The target is an antibiotic biosynthesis monooxygenase from Novosphingobium, or possibly one domain of it.

Target sequence: MTFAKQYVLTAAEDKVTDLKLALLALAIRVRSIPGASGVEVLQDRDDPANFLFIEHWDSAEAHQSGGKLLGKEAFAPIMGAIGAPPKAYSLDSLMD

Starting nanobody binder (both chains numbered sequentially): EVQLVESGGGLVQAGGSLRLSCVASGIAIEDLYLAWYRQPPGNERDWVATIYGDRTFYADSVKGRFTVSRDNAKNTLYLQMNSLEPEDTATYYCWDIFKDIWGQGTLVTVSS

Here is the predicted structure of the unmutated complex.
């Protein structure tokens, strides 16, 4: 089974655009990491401050190894734009 | 290798206080995005508090009683727990959200 990592993020007041741009930039970086098979960046249509960031990895081990390639500078723009702590989920991908 | 180690748990009377520590090794703590979680006996893990930079966040159940802080020189995350209640009994963990690294936990038991 392949591995997915899902983050639920809520933008701080007046930071919706900042968070969106930060997530799109992170998605580009994650997609270039060996073992990353895809990234989805989704925005809630009913509450535009809410985002999902979903990473698809060949395995949990690929995610662990890939995470070592990302320093705090990759996440700082996201953490500067959120208004609540992110929620994270480690998931088995049930479809190939 | 990055490791997180919690300490400071123990048995305390209701109304008492404890300070938990989470020591990071293999990386500077300011490069981590750490949160405190707890797992009550027989239950799932619950989020407690998060700190990054100068921003802090707390679960509603602990607001006003718990304070999260960080000492970069000691490479340590702290959780100051005041006005403890029996419902605070749990194993407390620190966790880095992006690296998905957990400590082994420290047990807090609050007796009435």
């Amino acid at each position: 089974m392949t591995f997915a990592k899902q983050y639920v993020l809520t933008a701080a007041e007046d930071k919706v655009t900042d968070l969106k741009l930060a997530l799109l930039a992170l998605a580009i970086r994650v997609r270039s990491i060996p073992g990353a098979s895809g990234v989805e960046v989704l925005q809630d249509r009913d509450d535009p401050a809410n985002f999902l960031f979903i990473e698809h990895w060949d395995s949990a081990e690929a995610h662990q190894s890939g995470g070592k390639l990302l320093g705090k500078e990759a996440f700082a723009p996201i953490m500067g734009a959120i208004g609540a702590p992110p929620k994270a989920y480690s998931l088995d991908s049930l479809m190939d | 290798e990055v490791q997180l180690v919690e300490s400071g748990g123990g048995l305390v009377q209701a109304g008492g206080s404890l300070r938990l520590s989470c020591v990071a090794s293999g990386i500077a703590i300011e490069d981590l995005y750490l949160a405190w979680y707890r797992q009550p006996p027989g239950n799932e893990r619950d989020w407690v508090a998060t700190i990054y930079g100068d921003r802090t966040f707390y679960a509603d159940s602990v607001k006003g009683r718990f304070t999260v802080s960080r000492d970069n020189a000691k490479n340590t995350l702290y959780l100051q727990m005041n006005s403890l209640e029996p419902e605070d009994t749990a194993t407390y963990y620190c966790w880095d959200i992006f690296k998905d690294i957990w400590g082994q936990g420290t047990l807090v038991t609050v007796s009435s």

All structures and outcomes described here come from computation, and none is an experimental measurement.

Candidate 1 changes Tyr52 to Lys in CDR2 of the starting design, the initial template. The tyrosine rests against Met79 on a target helix. The substitution is predicted to impair binding severely. No reliable bound arrangement emerges, so the lysine's contacts are unknown, but a flexible, charged chain is probably a poor replacement for a ring beside methionine.

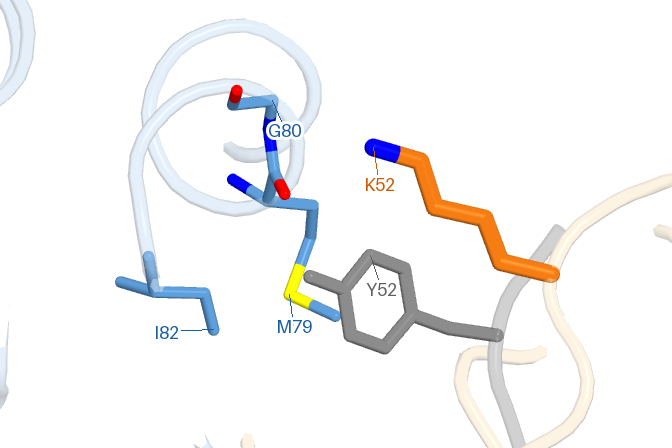
Tyr52 to Lys is shown near target Met79, Gly80 and Ile82, with the old side chain gray, the new one orange and target residues blue. Throughout, dashed lines are the polar contacts of just the one model drawn; some don't hold up in repeat predictions, and the text doesn't count them.

Candidate 2 changes Phe57 to Trp in CDR2, where the phenyl ring lies along Gly83, Ala84 and Pro85 of a target loop. It outperforms the template in silico and takes its place. The tryptophan contacts target Ala84 and Pro85. It reaches no new residue, but its broader ring may cover these small nonpolar side chains more fully.

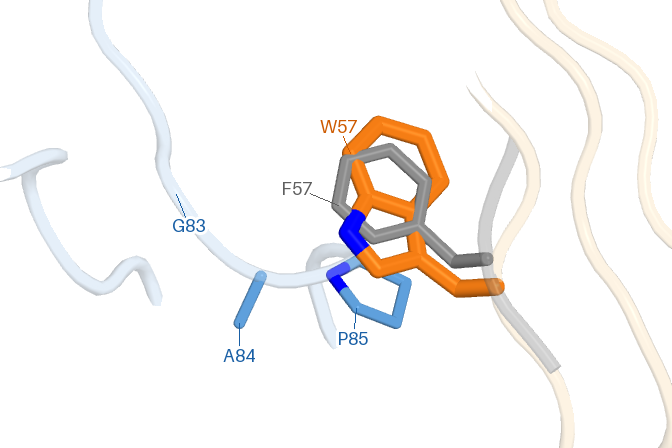
Phe57 to Trp is shown with target Gly83, Ala84 and Pro85.

In candidate 3, the substitution is Phe98 to Lys in CDR3. The phenylalanine touches Tyr7 on a target strand and Phe75 and Met79 on a helix. This candidate underperforms by a wide margin in silico, and no dependable complex is obtained. Placing a charge among these aromatic and nonpolar groups is likely to be costly.

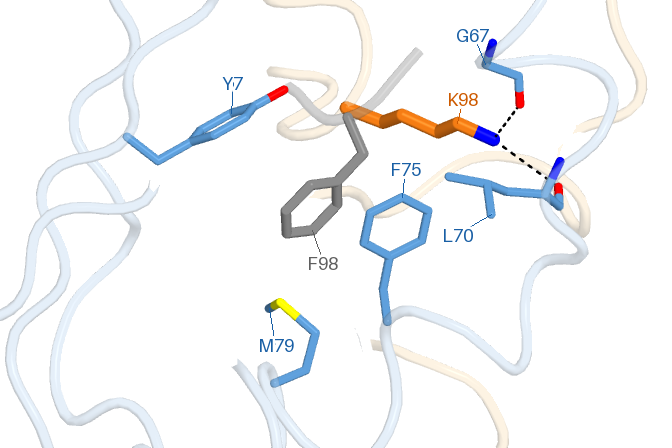
Phe98 to Lys is shown with target Tyr7, Gly67, Leu70, Phe75 and Met79.

Candidate 4 changes Trp57 to Tyr, replacing the CDR2 ring that covers target Ala84 and Pro85. Binding is predicted to weaken. The tyrosine touches target Gly83, Ala84 and Pro85, as phenylalanine did, while binder Tyr33 loses its hydrogen bond to the backbone of target Lys72. Ring area may matter more here than the number of residues reached.

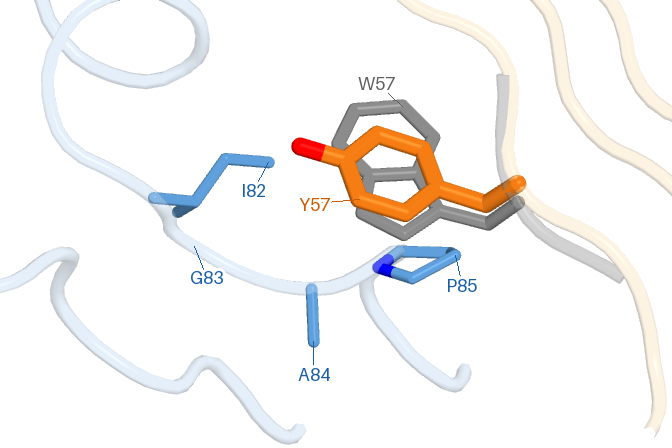
Trp57 to Tyr is shown with target Ile82, Gly83, Ala84 and Pro85.

Candidate 5 carries Lys99 to Leu in CDR3, where the lysine donates a hydrogen bond to the backbone of Gly67 in a target helix. Predicted binding is essentially unchanged, and the template is retained. The leucine leans against target Gly67 and Lys68. Either this contact offsets the lost bond or neither contributes much.

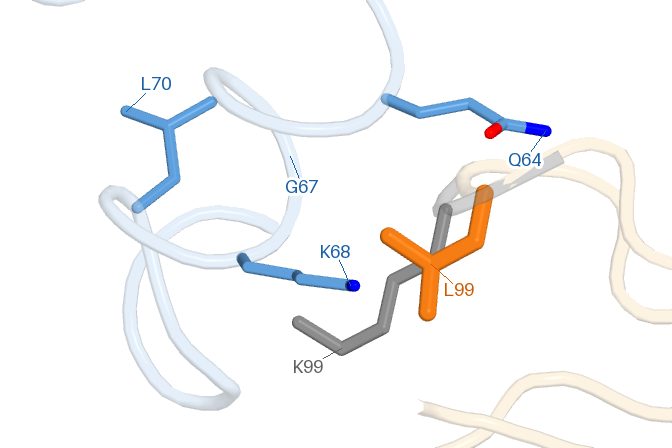
Lys99 to Leu is shown with target Gln64, Gly67, Lys68 and Leu70.

Candidate 6 changes Tyr33 to Asp in CDR1. The tyrosine contacts target Lys72, Phe75 and Met79 and forms a hydrogen bond with the Lys72 backbone. In silico, the candidate underperforms. The aspartate only grazes target Phe75 and Met79, and a salt bridge between binder Asp31 and target Lys72 disappears. A short carboxylate seems ill suited to this largely nonpolar helix face.

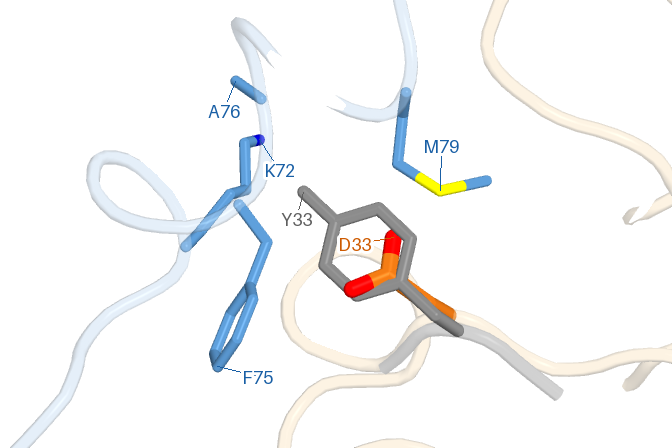
Tyr33 to Asp is shown with target Lys72, Phe75, Ala76 and Met79.

Candidate 7 combines Asp31 to Trp and Tyr33 to Pro in CDR1 with Lys99 to Leu in CDR3. In the template, Asp31 forms a salt bridge with target Lys72, Tyr33 engages target Lys72, Phe75 and Met79, and Lys99 bonds to the target Gly67 backbone. Together the substitutions are predicted to improve binding greatly, and all three pass into the new template.

The binder shifts on the target. Its Trp31 spans target Lys72, Ala76 and Met79, Pro33 meets target Pro86, and Leu99 touches target Gly67. Binder Val2 and Leu32 now reach target Lys68 and Phe75, respectively, and binder Tyr52 bonds to the Phe75 backbone, while binder Ile97 leaves target Tyr7. Wider nonpolar coverage of the helix is a plausible cause. Leu99 alone made little difference, which points toward the CDR1 pair, but neither member can be credited separately.

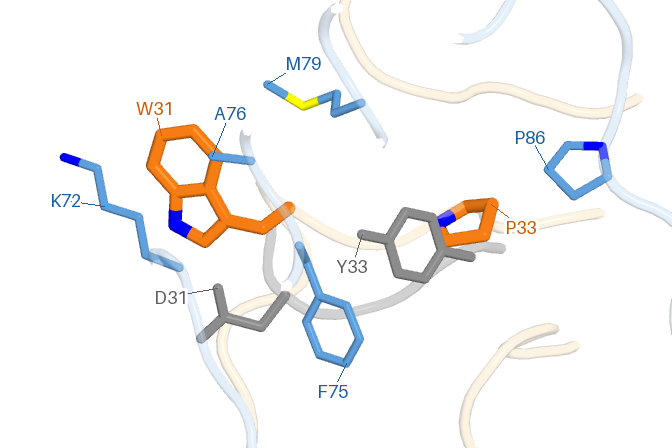
Asp31 to Trp and Tyr33 to Pro are shown with target Lys72, Phe75, Ala76, Met79 and Pro86, with the old binder superimposed on the new pose.

Candidate 8 changes Pro33 to Val, replacing the CDR1 residue that sits against target Pro86. A large loss of binding is predicted. The binder moves again, and the valine contacts target Met79 instead. Binder Trp31 loses target Ala76 and Met79, and binder Val2 loses target Lys68. New contacts from binder Arg55 and Ile97 apparently do not compensate. Since valine is also small and nonpolar, proline's contribution may lie in its ring shape or its restraint of the backbone.

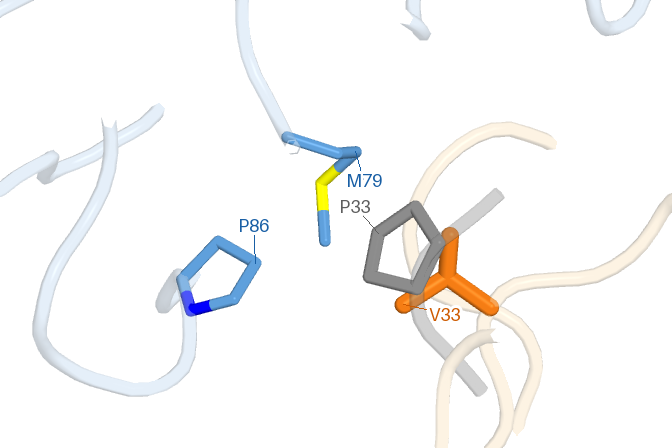
Pro33 to Val is shown with target Met79 and Pro86.

Candidate 9 introduces Phe98 to Pro in CDR3. The phenylalanine now contacts target Tyr7, Leu9 and Phe75, and its backbone forms hydrogen bonds with target Tyr7 and His63. The candidate underperforms the template in silico. Proline preserves the His63 bond and the Phe75 contact but loses Tyr7 and Leu9, and contacts shift elsewhere too. It lacks both an aromatic ring and a backbone NH, and either absence could matter. Together with the lysine result, this suggests a site suited to a large nonpolar group.

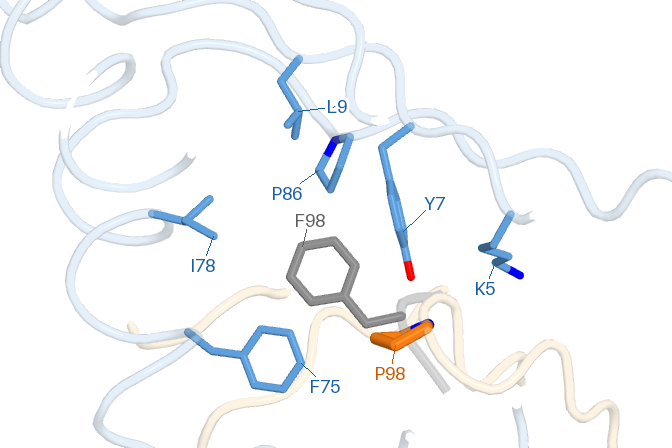
Phe98 to Pro is shown with target Lys5, Tyr7, Leu9, Phe75, Ile78 and Pro86.

Candidate 10 changes Tyr52 to Phe in CDR2. In the current pose, the tyrosine lies among target Ile78, Met79, Ile82 and Pro86 and forms hydrogen bonds with the backbone of Phe75 and Met79. The substitution is predicted to improve binding and is carried into the template. Phenylalanine keeps the nonpolar contacts without those bonds. Binder Arg55 moves from target Gly83 to Ile82, and binder Phe98 loses target Leu9. Burying a hydroxyl in this hydrophobic pocket may cost more than its hydrogen bonds return.

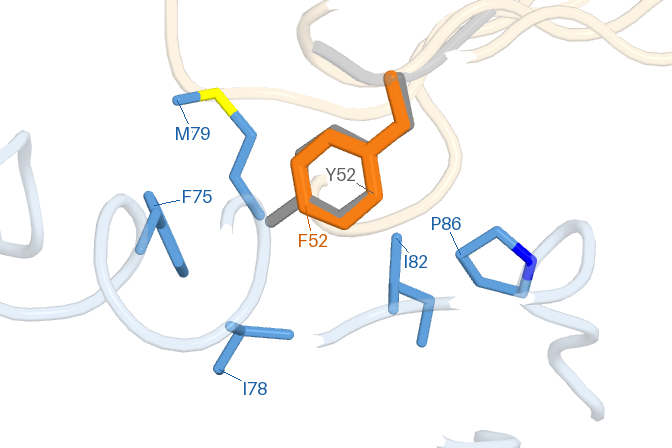
Tyr52 to Phe is shown with target Phe75, Ile78, Met79, Ile82 and Pro86.

Candidate 11 changes Phe52 to Trp within the same pocket of target Ile78, Met79, Ile82 and Pro86. Predicted binding declines. The tryptophan touches the same residues, but the backbone of binder Asp100 loses a hydrogen bond to target Gln64. The local contacts do not explain the decline, although the larger ring might displace the binder slightly.

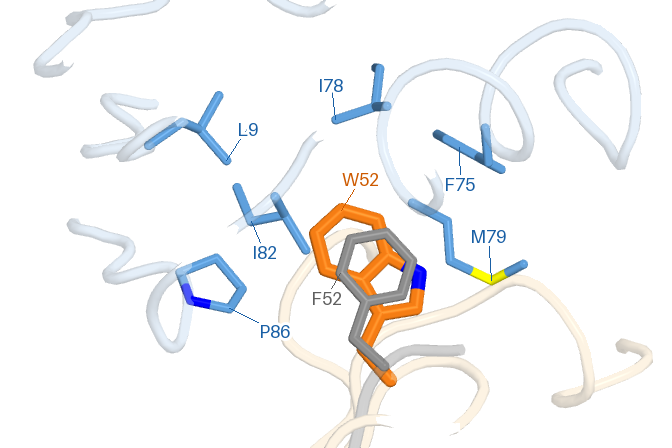
Phe52 to Trp is shown with target Leu9, Phe75, Ile78, Met79, Ile82 and Pro86.

In candidate 12, the substitution is Leu99 to Ser, at the CDR3 position adjoining target Gly67. It performs on a par with the template in silico and is not adopted. The serine merely brushes target His63. Binder Val2 loses target Lys68 and binder Asp100 loses its bond to target Gln64, while binder Trp57 gains target Ile82. With lysine and serine each comparable to leucine, this side chain appears to matter little.

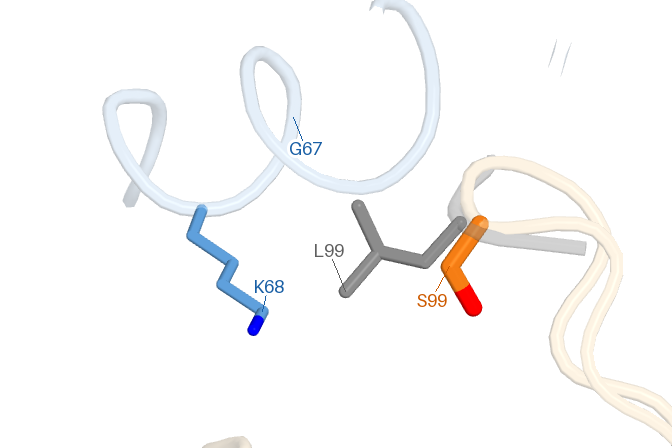
Leu99 to Ser is shown with target Gly67 and Lys68.

Candidate 13 changes Thr50 to Glu in CDR2, where the threonine abuts target Pro85. This is predicted to impair binding. The glutamate still touches Pro85, and no other contact changes. A likely cost is partial burial of a carboxylate against a proline ring that cannot balance its charge.

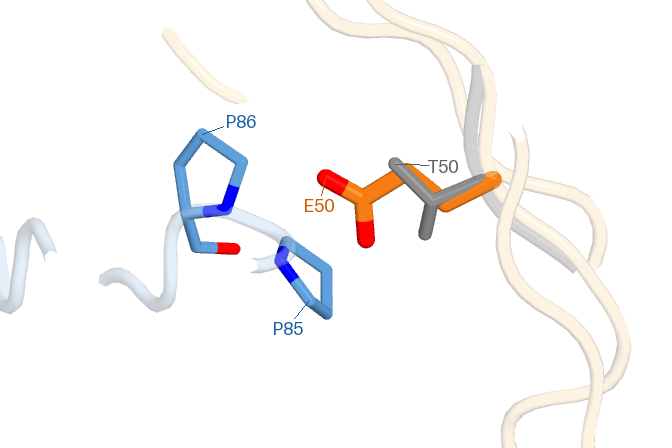
Thr50 to Glu is shown with target Pro85 and Pro86.

Candidate 14 carries Arg55 to Trp in CDR2. The arginine lies against Ile82 in the target loop and donates a hydrogen bond to its backbone. The candidate underperforms markedly in silico. The tryptophan makes only glancing contact with target Met79 and Ile82, and the bond is gone. Arginine's long, flexible chain can probably reach a backbone carbonyl that the rigid ring cannot.

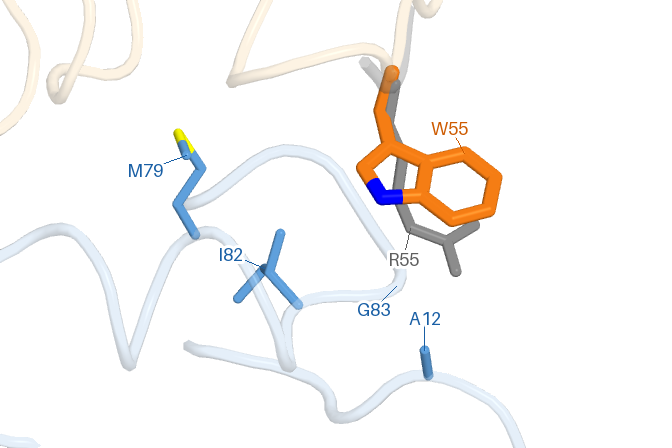
Arg55 to Trp is shown with target Ala12, Met79, Ile82 and Gly83.

Candidate 15 changes Thr50 to Val, again at the CDR2 position facing target Pro85. No appreciable change in binding is predicted, so the template keeps threonine. The valine maintains the Pro85 contact, and binder Phe98 regains target Leu9. The two side chains have nearly the same shape, suggesting that a compact, uncharged group suffices and the hydroxyl is dispensable.

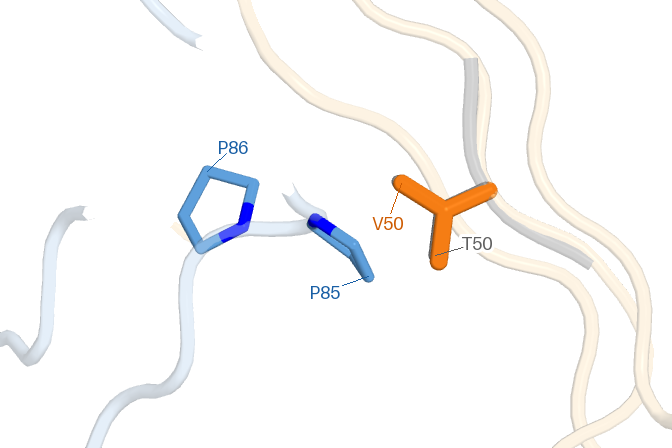
Thr50 to Val is shown with target Pro85 and Pro86.

Candidate 16 changes Trp57 to Ser in CDR2, where the indole now extends over target Gly83, Ala84 and Pro85. It underperforms in silico. The serine reaches only Pro85. Binder Phe52 also picks up target Pro85, and binder Arg55 trades its side-chain contact with target Ile82 for Gly83 and Ala84. These adjustments apparently cannot replace a broad ring, consistent with tryptophan's advantage over phenylalanine and tyrosine.

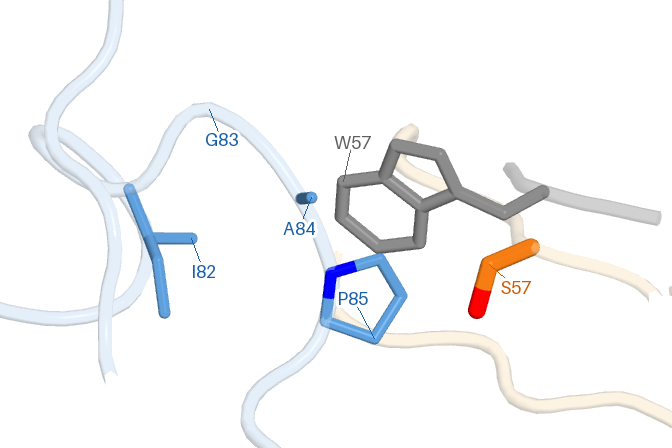
Trp57 to Ser is shown with target Ile82, Gly83, Ala84 and Pro85.

Candidate 17 combines Pro33 to Val in CDR1 with Thr50 to Tyr and Phe52 to Val in CDR2. The original residues touch, respectively, target Pro86, target Pro85, and the pocket of target Ile78, Met79, Ile82 and Pro86. The combination is predicted to impair binding substantially. Binder Val33 contacts target Met79 and Pro86, Tyr50 stays on Pro85, and Val52 retains only Met79 and Ile82. Binder Leu32 loses target Phe75 and binder Arg55 no longer rests against target Ile82, although binder Ile97 gains target Pro86 and Ala88. Val33 alone was very unfavorable in an earlier template, and an underfilled pocket may add to the loss, but the shares cannot be separated.

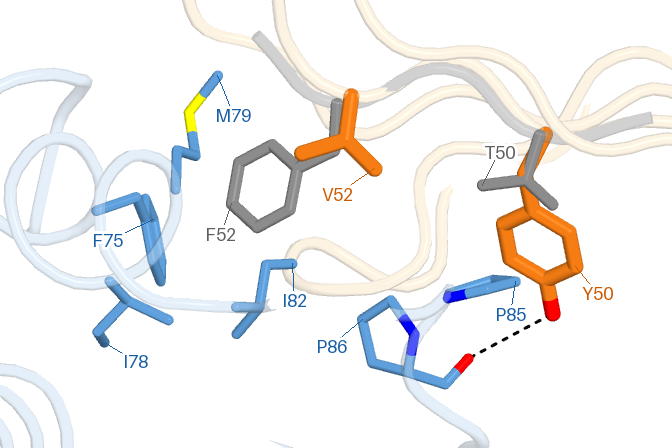
Phe52 to Val and Thr50 to Tyr are shown with target Phe75, Ile78, Met79, Ile82, Pro85 and Pro86.

The best design overall is candidate 10, which carries Asp31 to Trp, Tyr33 to Pro, Tyr52 to Phe, Phe57 to Trp and Lys99 to Leu. It far outperforms the starting design in silico, and its interface is modelled with confidence.

Final sequence: EVQLVESGGGLVQAGGSLRLSCVASGIAIEWLPLAWYRQPPGNERDWVATIFGDRTWYADSVKGRFTVSRDNAKNTLYLQMNSLEPEDTATYYCWDIFLDIWGQGTLVTVSS

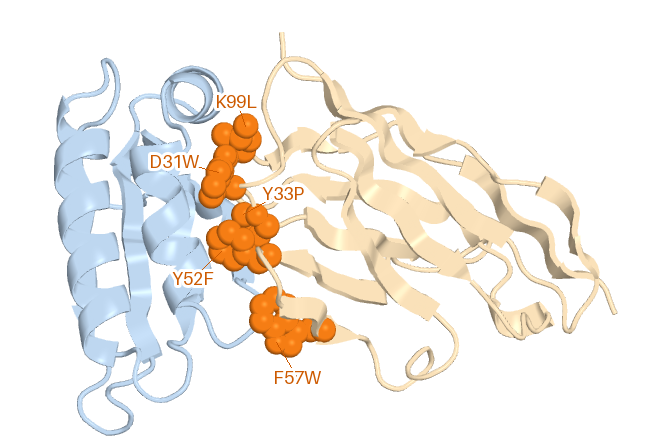
The whole final complex is shown with the target pale blue, the binder pale orange and the side chains that differ from the start as orange spheres.

Against this target, the predictions favor mainly nonpolar coverage of the helix around Phe75 and Met79 and the loop from Ile82 to Pro86. In the binder, this means Trp31 along the helix with Pro33 against target Pro86, Phe52 in the pocket between helix and loop, a broad Trp57 over the loop, and Phe98 beside target Tyr7 and Phe75. Polar contacts include binder Arg55 bonding to the target Ile82 backbone, and binder Asp100, never varied, engaging target Lys5, Gln64 and Ser90. Binder position 50 suits a compact, uncharged residue, and position 99 is permissive.

The predictions disfavor the charged residues tried at binder positions 33, 50, 52 and 98, valine in place of Pro33, proline in place of Phe98, and smaller side chains at 57. Added bulk is not favored everywhere, since tryptophan underperforms at both 52 and 55.